# Side-chain swaps in a minibinder against cytochrome c

The starting design was a 94-residue minibinder that laid two of its helices against a cytochrome c from Paracoccaceae. All structures and binding outcomes here were computed, not measured.

Target sequence: MMRSAFVTMVVAGLMSGPALADQDGAALFEAHCAACHSSGGVGTPGFAPALDRPEFWQDLGEDAAPYLTGVMVKGFAAPITVRGERFMGMVMPGVNGASAEELAQIGNWVLADLGQVEQSITPEEVTAARDSDLTHADLKDMRPKTE

Starting binder: SLAGDLERLVKVARAIAVDMGGMPELIEAADYLQRALTLVERGEDPAQADRDVQQAIGIFEEIRATASDPTARLRADVLIASARYFLEEFRESQ

In silico complex, binder last:
Amino acid sequence: MMRSAFVTMVVAGLMSGPALADQDGAALFEAHCAACHSSGGVGTPGFAPALDRPEFWQDLGEDAAPYLTGVMVKGFAAPITVRGERFMGMVMPGVNGASAEELAQIGNWVLADLGQVEQSITPEEVTAARDSDLTHADLKDMRPKTE
Amino acid sequence: SLAGDLERLVKVARAIAVDMGGMPELIEAADYLQRALTLVERGEDPAQADRDVQQAIGIFEEIRATASDPTARLRADVLIASARYFLEEFRESQ
């Protein structure tokens, strides 16, 4: 008999706090990735490379989803060059604070919105990558030779 | 090069400290890394260079454990991972 709460009707008074129901790949990227890669994946000079690079993701070909999945779960430690800037000696740790479901949503946003490719990632593929023997060297070898 | 990698890590730690309003503990960690860099560049006292990097790692770990700002914690994760990676490569080179 205490089901007559009018709280839902006054939700307009909650201001505009973020709600979990509104989290999508972009919002999850802001929460888990943008601290280093900046909003929209534009990169932070000297610290973390840009991800808003459609040509890079397209040049990965069939490896775009597997590569991104592997980097998110295993991290990355190898010298790379992004837009003429050399990234040496910085390590991206695996994203451990996000669930497989969240990483799939983040990855799908990156592939679609930043990479403009049609591949997708499932939570099951994230879990499989976490459980795999994938190494940073394997991930480096997937990268296009142009970078 | 090991020296180039460490120099970049010093610069990044200092840049993060500036970006986040000065963070004295991060400056202290960067100073430890700078001390190690000087030793590495001279080819001197690898045991002291090792200890100086470990001191910086300890400070980064404390930032990771105690910072209330999630951005500071995530950036500390990168600094810890990068300093540990350097240390492993440095030890192997000795």
């Amino acid at each position: 008999m205490m089901r007559s709460a009018f709280v839902t009707m006054v939700v307009a008074g909650l201001m505009s706090g973020p709600a979990l129901a509104d989290q999508d790949g972009a919002a999850l990227f802001e929460a888990h990735c943008a601290a280093c890669h900046s909003s929209g994946g534009v990169g932070t000079p000297g610290f973390a490379p840009a991800l808003d690079r459609p040509e890079f993701w397209q040049d990965l070909g069939e490896d775009a989803a597997p590569y991104l999945t592997g980097v998110m779960v295993k991290g990355f430690a190898a010298p790379i060059t992004v837009r003429g800037e050399r990234f040496m000696g910085m390590v991206m740790p695996g994203v451990n604070g996000a669930s497989a479901e969240e990483l799939a949503q983040i990855g799908n946003w990156v592939l679609a919105d930043l990479g403009q490719v049609e591949q997708s990632i499932t939570p099951e593929e994230v879990t499989a990558a976490r459980d795999s023997d994938l190494t940073h060297a394997d991930l480096k070898d997937m990268r296009p030779k142009t970078e | 090069s090991l020296a180039g990698d460490l120099e970049r890590l010093v610069k990044v730690a200092r840049a993060i400290a500036v970006d986040m309003g000065g963070m004295p503990e991060l400056i202290e960690a960067a100073d430890y890394l700078q001390r190690a860099l000087t030793l590495v560049e001279r080819g001197e006292d690898p045991a002291q260079a090792d200890r100086d990097v470990q001191q910086a790692i300890g400070i980064f770990e404390e930032i990771r454990a105690t910072a209330s700002d999630p951005t500071a914690r995530l950036r500390a994760d990168v600094l810890i991972a990068s300093a540990r990676y350097f240390l492993e490569e440095f030890r192997e080179s000795q």

The site consisted mostly of target loops. Along the binder's helix 1, Asp5, Arg8, Leu9, Val12 and Ile16 faced the target's Gly46, Phe47 and the stretch from Glu85 to Met90.

On helix 4, Thr71, Leu74 and Arg75 met a helical part of the target around Ala35. Further along, Val78, Ala81, Ser82 and Tyr85 covered a surface formed by the target's Phe47, Ala77, Met90, Val91 and Pro93.

## 1. R8E

The binder's Arg8 formed a salt bridge with the target's Glu85, hydrogen-bonded to the backbone of Gly46 and Arg86, and leaned on Met90. With R8E, the predicted association seemed to deteriorate sharply.

The design could not be placed reliably on the target. Glutamate cannot donate arginine's hydrogen bonds, and its charge may have repelled Glu85.

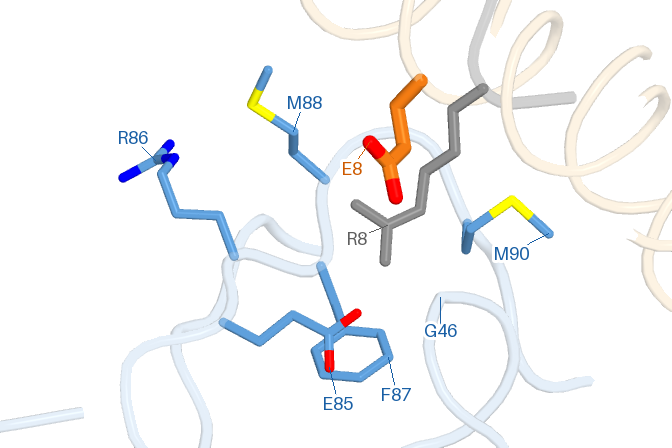
R8E, with the old side chain gray, the new one orange, and target residues including Gly46, Glu85 and Arg86 blue. Here and below, any dashes link polar atoms that lie close in one sampled model; only those that persist from model to model count as bonds in the text.

## 2. L74I

Leu74, on helix 4, rested against the target's His32 and Ala35. Once L74I was made, the modelled interaction was badly undermined.

No trustworthy arrangement emerged. Isoleucine is the same size as leucine but branches closer to the backbone, so shape was a likelier problem than bulk.

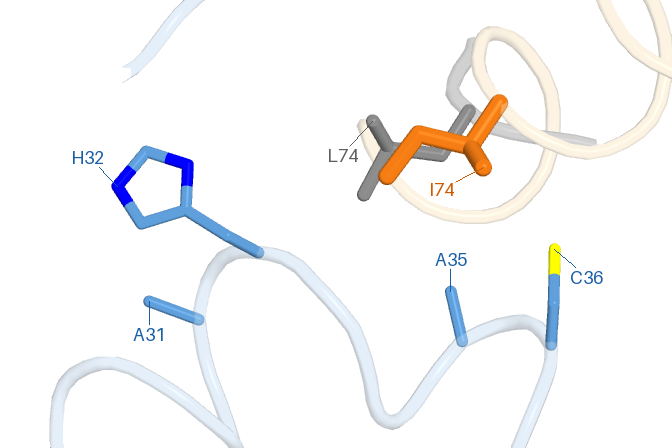
L74I beside the target's Ala31, His32, Ala35 and Cys36.

## 3. V12L

Val12, on helix 1, touched the target's Phe47 and Met90. What V12L produced was much weaker predicted binding.

The new contacts were uncertain, but leucine reaches further than valine and may have propped the surfaces apart.

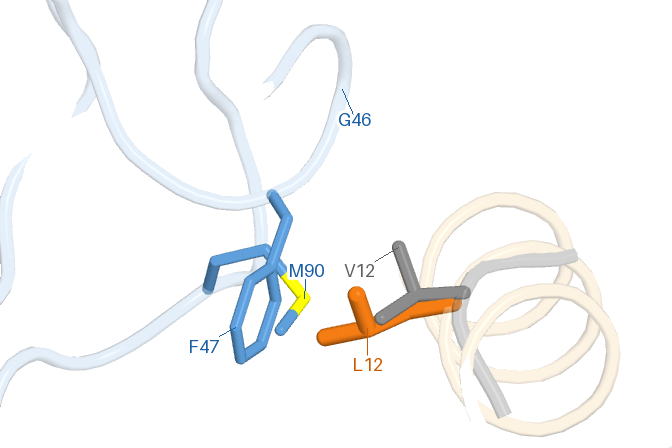
V12L laid onto the earlier design's pose, near the target's Gly46, Phe47 and Met90.

## 4. R75S

The binder's Arg75 hydrogen-bonded to the backbone of the target's Ala35 and lay against Phe47. The R75S design was predicted to associate far less readily than the best design so far, still the starting one.

Its position on the target was unresolved. Serine was probably too short to link the target's helix and loop as arginine had.

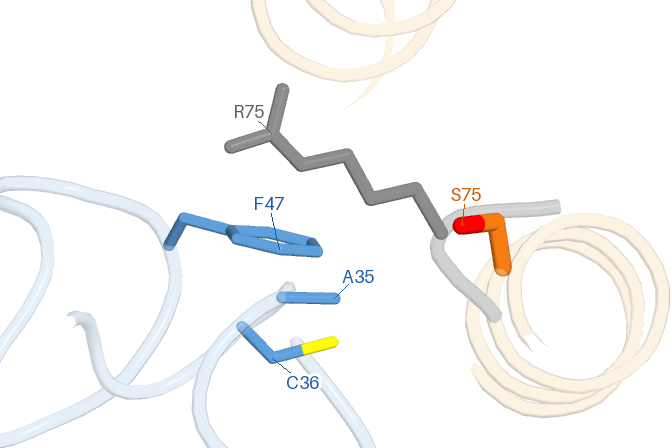
R75S with the target's Ala35, Cys36 and Phe47.

## 5. I16T

Ile16, on helix 1, sat against the target's Phe47. Given I16T, binding was expected to be about the same, and the swap was not kept.

Threonine only grazed Phe47, while the binder's Leu79 came into contact with it, perhaps compensating. The binder's Leu9 and Val78 lost touch with the target's Met90 and Pro93, respectively.

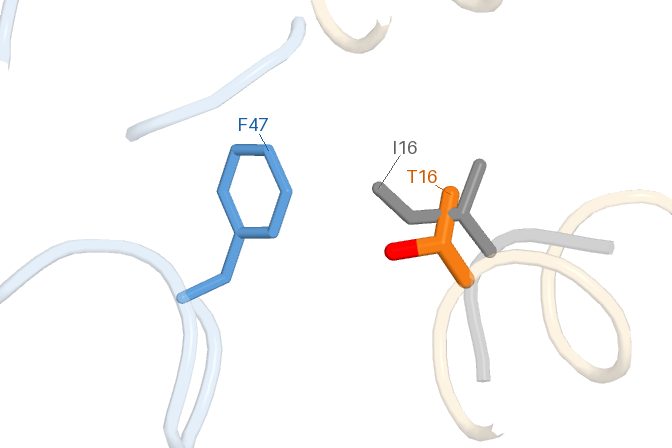
I16T next to the target's Phe47.

## 6. D77Y

Let's talk about D77Y, at a helix 4 aspartate that just brushed the target's Pro93. It made little difference to predicted binding and was set aside.

Tyrosine lay against the target's Pro93 and Asn96 and hydrogen-bonded to the Gly94 backbone, and the binder's Ala81 also reached Pro93. These extra contacts did not explain the flat result.

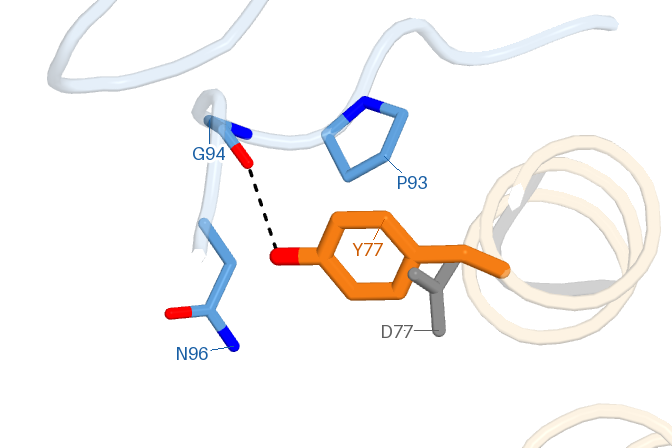
D77Y with the target's Pro93, Gly94 and Asn96.

## 7. D77V

The binder's Asp77, at the fringe of the target's Pro93, next became valine. With D77V, the computed association seemed to deteriorate.

Valine made fuller contact with Pro93, so the contacts offered no explanation. Its early branching may have suited this spot less well than aspartate or tyrosine did.

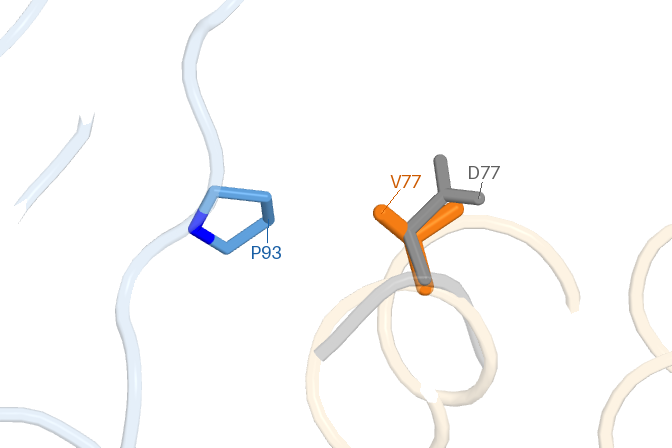
D77V beside the target's Pro93.

## 8. L74Y

This swap put an aromatic ring where the binder's Leu74 met the target's His32 and Ala35. Once L74Y was made, the predicted interaction was undermined.

The binder's placement was doubtful. Together with the larger setback from isoleucine, this suggested that the target's helix favored leucine's particular shape.

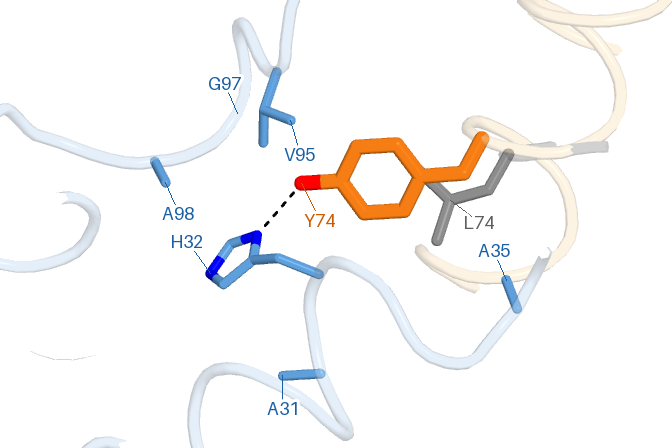
L74Y among target residues including His32, Ala35 and Val95.

## 9. R8W

Tryptophan replaced the binder's Arg8, the partner of the target's Gly46, Glu85, Arg86 and Met90. What R8W produced was far weaker modelled binding.

No dependable complex was found. The rigid, uncharged ring could not keep the salt bridge and may have been too broad to fit between the loops.

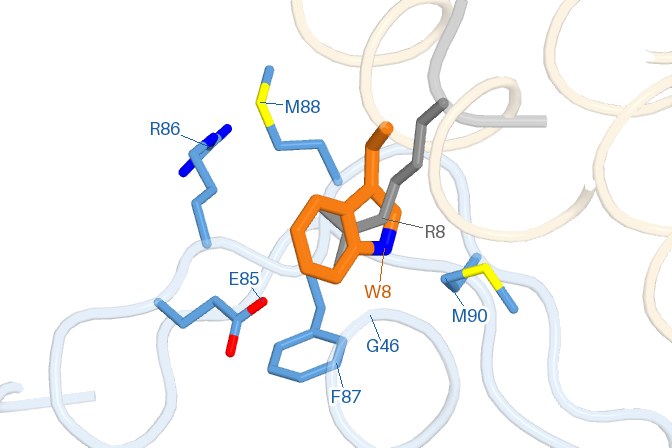
R8W near the target's Gly46, Glu85, Arg86 and Met90.

## 10. V78I

Val78, on helix 4, pressed against the target's Phe47 and Pro93. The V78I design was predicted to associate far less readily than the best design so far.

How it would sit remained unclear. Isoleucine adds only one carbon, which suggested there was very little room here.

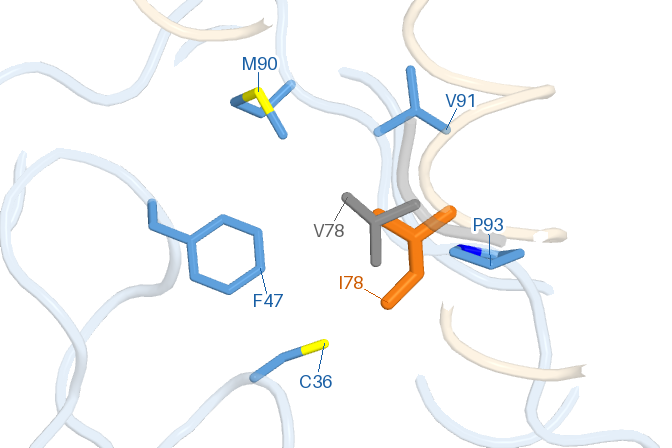
V78I among target residues including Phe47, Val91 and Pro93.

## 11. A81G

The binder's Ala81 touched the target's Val91. Given A81G, binding was expected to be greatly diminished.

The prediction settled on no reliable orientation. Glycine removes the methyl group and tends to loosen helices, and either effect could have been responsible.

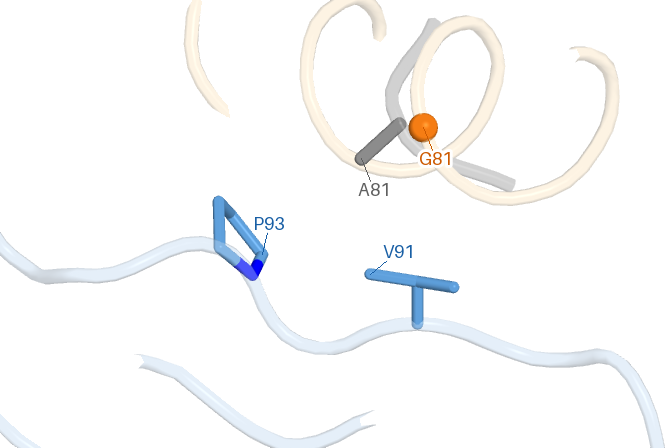
A81G with the target's Val91 and Pro93.

## 12. V78A

Consider V78A, another swap of the binder valine that lay against the target's Phe47 and Pro93. It helped predicted binding greatly, and this became the best design so far.

Alanine kept the Phe47 contact and gave up Pro93, while the binder's Arg75 now nestled against the target's Ala35. A smaller side chain probably let helix 4 seat more comfortably, consistent with the opposite result for isoleucine. Later designs carried Ala78.

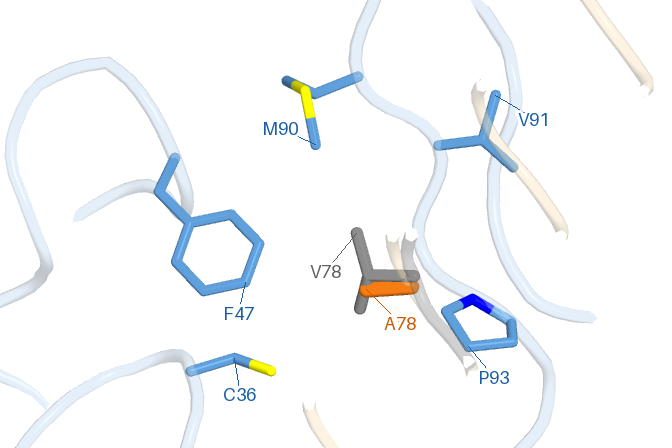
V78A among target residues including Phe47, Val91 and Pro93.

## 13. L9W

Leu9, on helix 1, leaned on the target's Met90. With L9W, the modelled association seemed to deteriorate severely relative to the V78A design.

Tryptophan still touched Met90, and the binder's Arg8 and Val12 gained contacts with the target's Met88 and Gly46, respectively. However, Arg8 lost its backbone hydrogen bonds, and the binder's Asp5 left the target's Gly89. The large ring probably nudged helix 1 out of position.

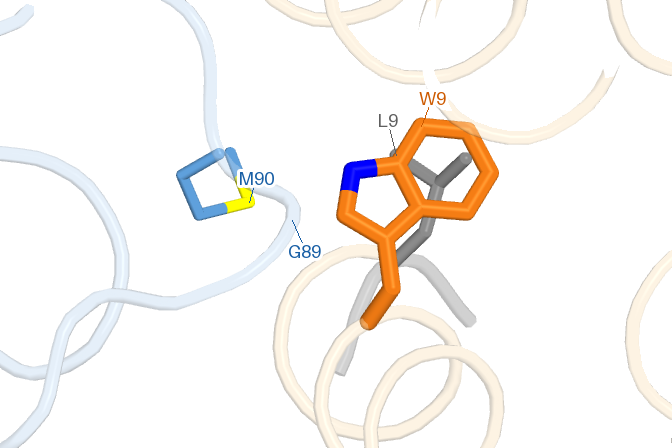
L9W beside the target's Gly89 and Met90.

## 14. R8H

In the best design so far, Arg8 hydrogen-bonded to the backbone of the target's Gly46 and Arg86 and touched Gly46 and Met90. Once R8H was made, the predicted interaction was roughly preserved, and arginine stayed.

Histidine kept all of these except the Arg86 bond. A hydrogen-bond donor more compact than tryptophan apparently sufficed, although glutamate and tryptophan had been tried before Ala78 was in place.

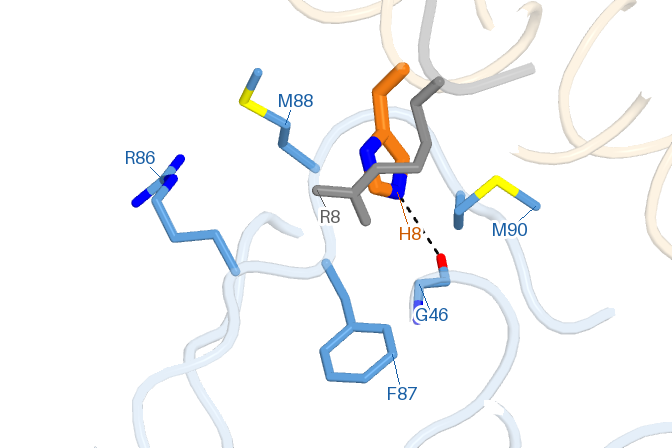
R8H near the target's Gly46, Arg86 and Met90.

## 15. L9I

The binder's Leu9, resting on the target's Met90, next became isoleucine. What L9I produced was tighter predicted binding, and it joined V78A in the best design so far.

Isoleucine still touched Met90, while the binder's Arg8 lost its own Met90 contact and its hydrogen bond to the target's Arg86. The contacts did not explain the gain, though isoleucine may have fitted the methionine better than leucine or bulky tryptophan.

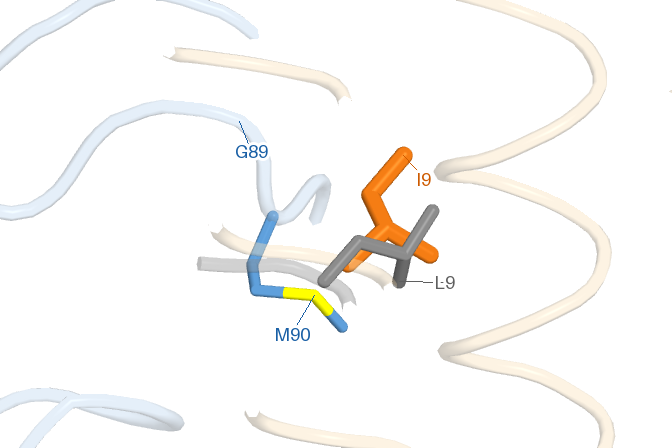
L9I beside the target's Gly89 and Met90.

## 16. D5E

Asp5, early in helix 1, now touched the target's Gly89. The D5E design was predicted to associate about as readily as the best design so far, and it was not kept.

Glutamate retained the charge and the Gly89 contact, so its extra length probably mattered little.

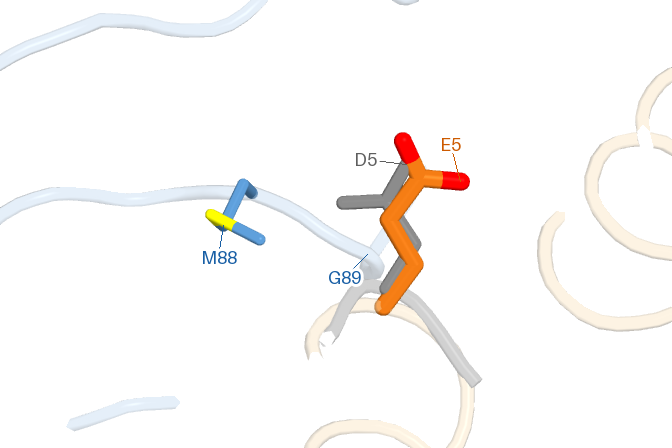
D5E with the target's Met88 and Gly89.

## 17. I16Y

The binder's Ile16 still lay against the target's Phe47. Given I16Y, binding was expected to be heavily diminished.

Tyrosine only skimmed the target's Cys36 and Phe47. The binder's Ala15 picked up Phe47, but Arg75 and Ala78 both lost it. Unlike the smaller threonine, the ring may have disturbed how the two helices shared Phe47.

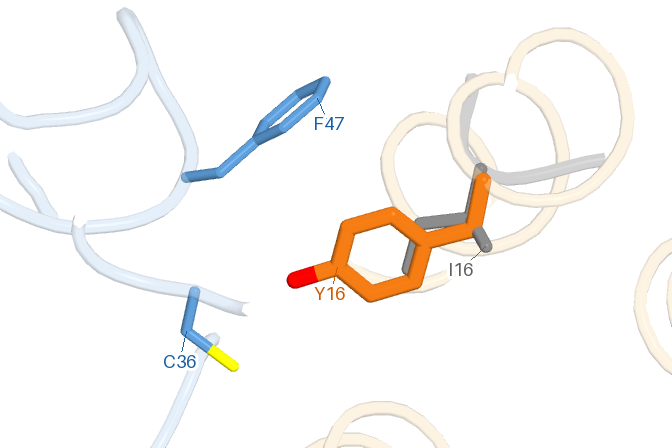
I16Y near the target's Cys36 and Phe47.

## What this target wants from a binder

The best design overall combined V78A and L9I. It had a confidently modelled interface and far better predicted binding than the start.

Final binder: SLAGDLERIVKVARAIAVDMGGMPELIEAADYLQRALTLVERGEDPAQADRDVQQAIGIFEEIRATASDPTARLRADALIASARYFLEEFRESQ

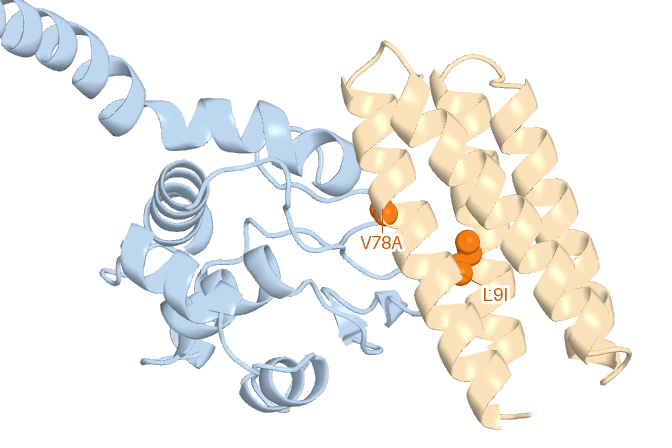
The final complex, with the target pale blue, the binder pale orange, and the L9I and V78A side chains as orange spheres.

The predictions favored a closely fitted hydrophobic face around the target's Phe47 and Met90. On the binder, that meant a small alanine at 78, isoleucine at 9, valine at 12, and a modest side chain at 16, either isoleucine or threonine. Extra bulk at any of these positions was predicted to be very costly.

Elsewhere on helix 4, the predictions preferred leucine at 74 to isoleucine or tyrosine, the long reach of arginine at 75 to serine, and alanine at 81 to glycine. The binder's Thr71, Ser82 and Tyr85 also held their contacts, including Ser82's hydrogen bond to the target's Val91 backbone, but were never varied.

Other binder positions allowed some choice. Position 8 took arginine or histidine, while glutamate and tryptophan were strongly disfavored. Position 5 took either acidic residue, and position 77 took aspartate or tyrosine more readily than valine. Overall, the predictions favored side chains sized to let both helices sit against the target, even where that meant giving up a contact.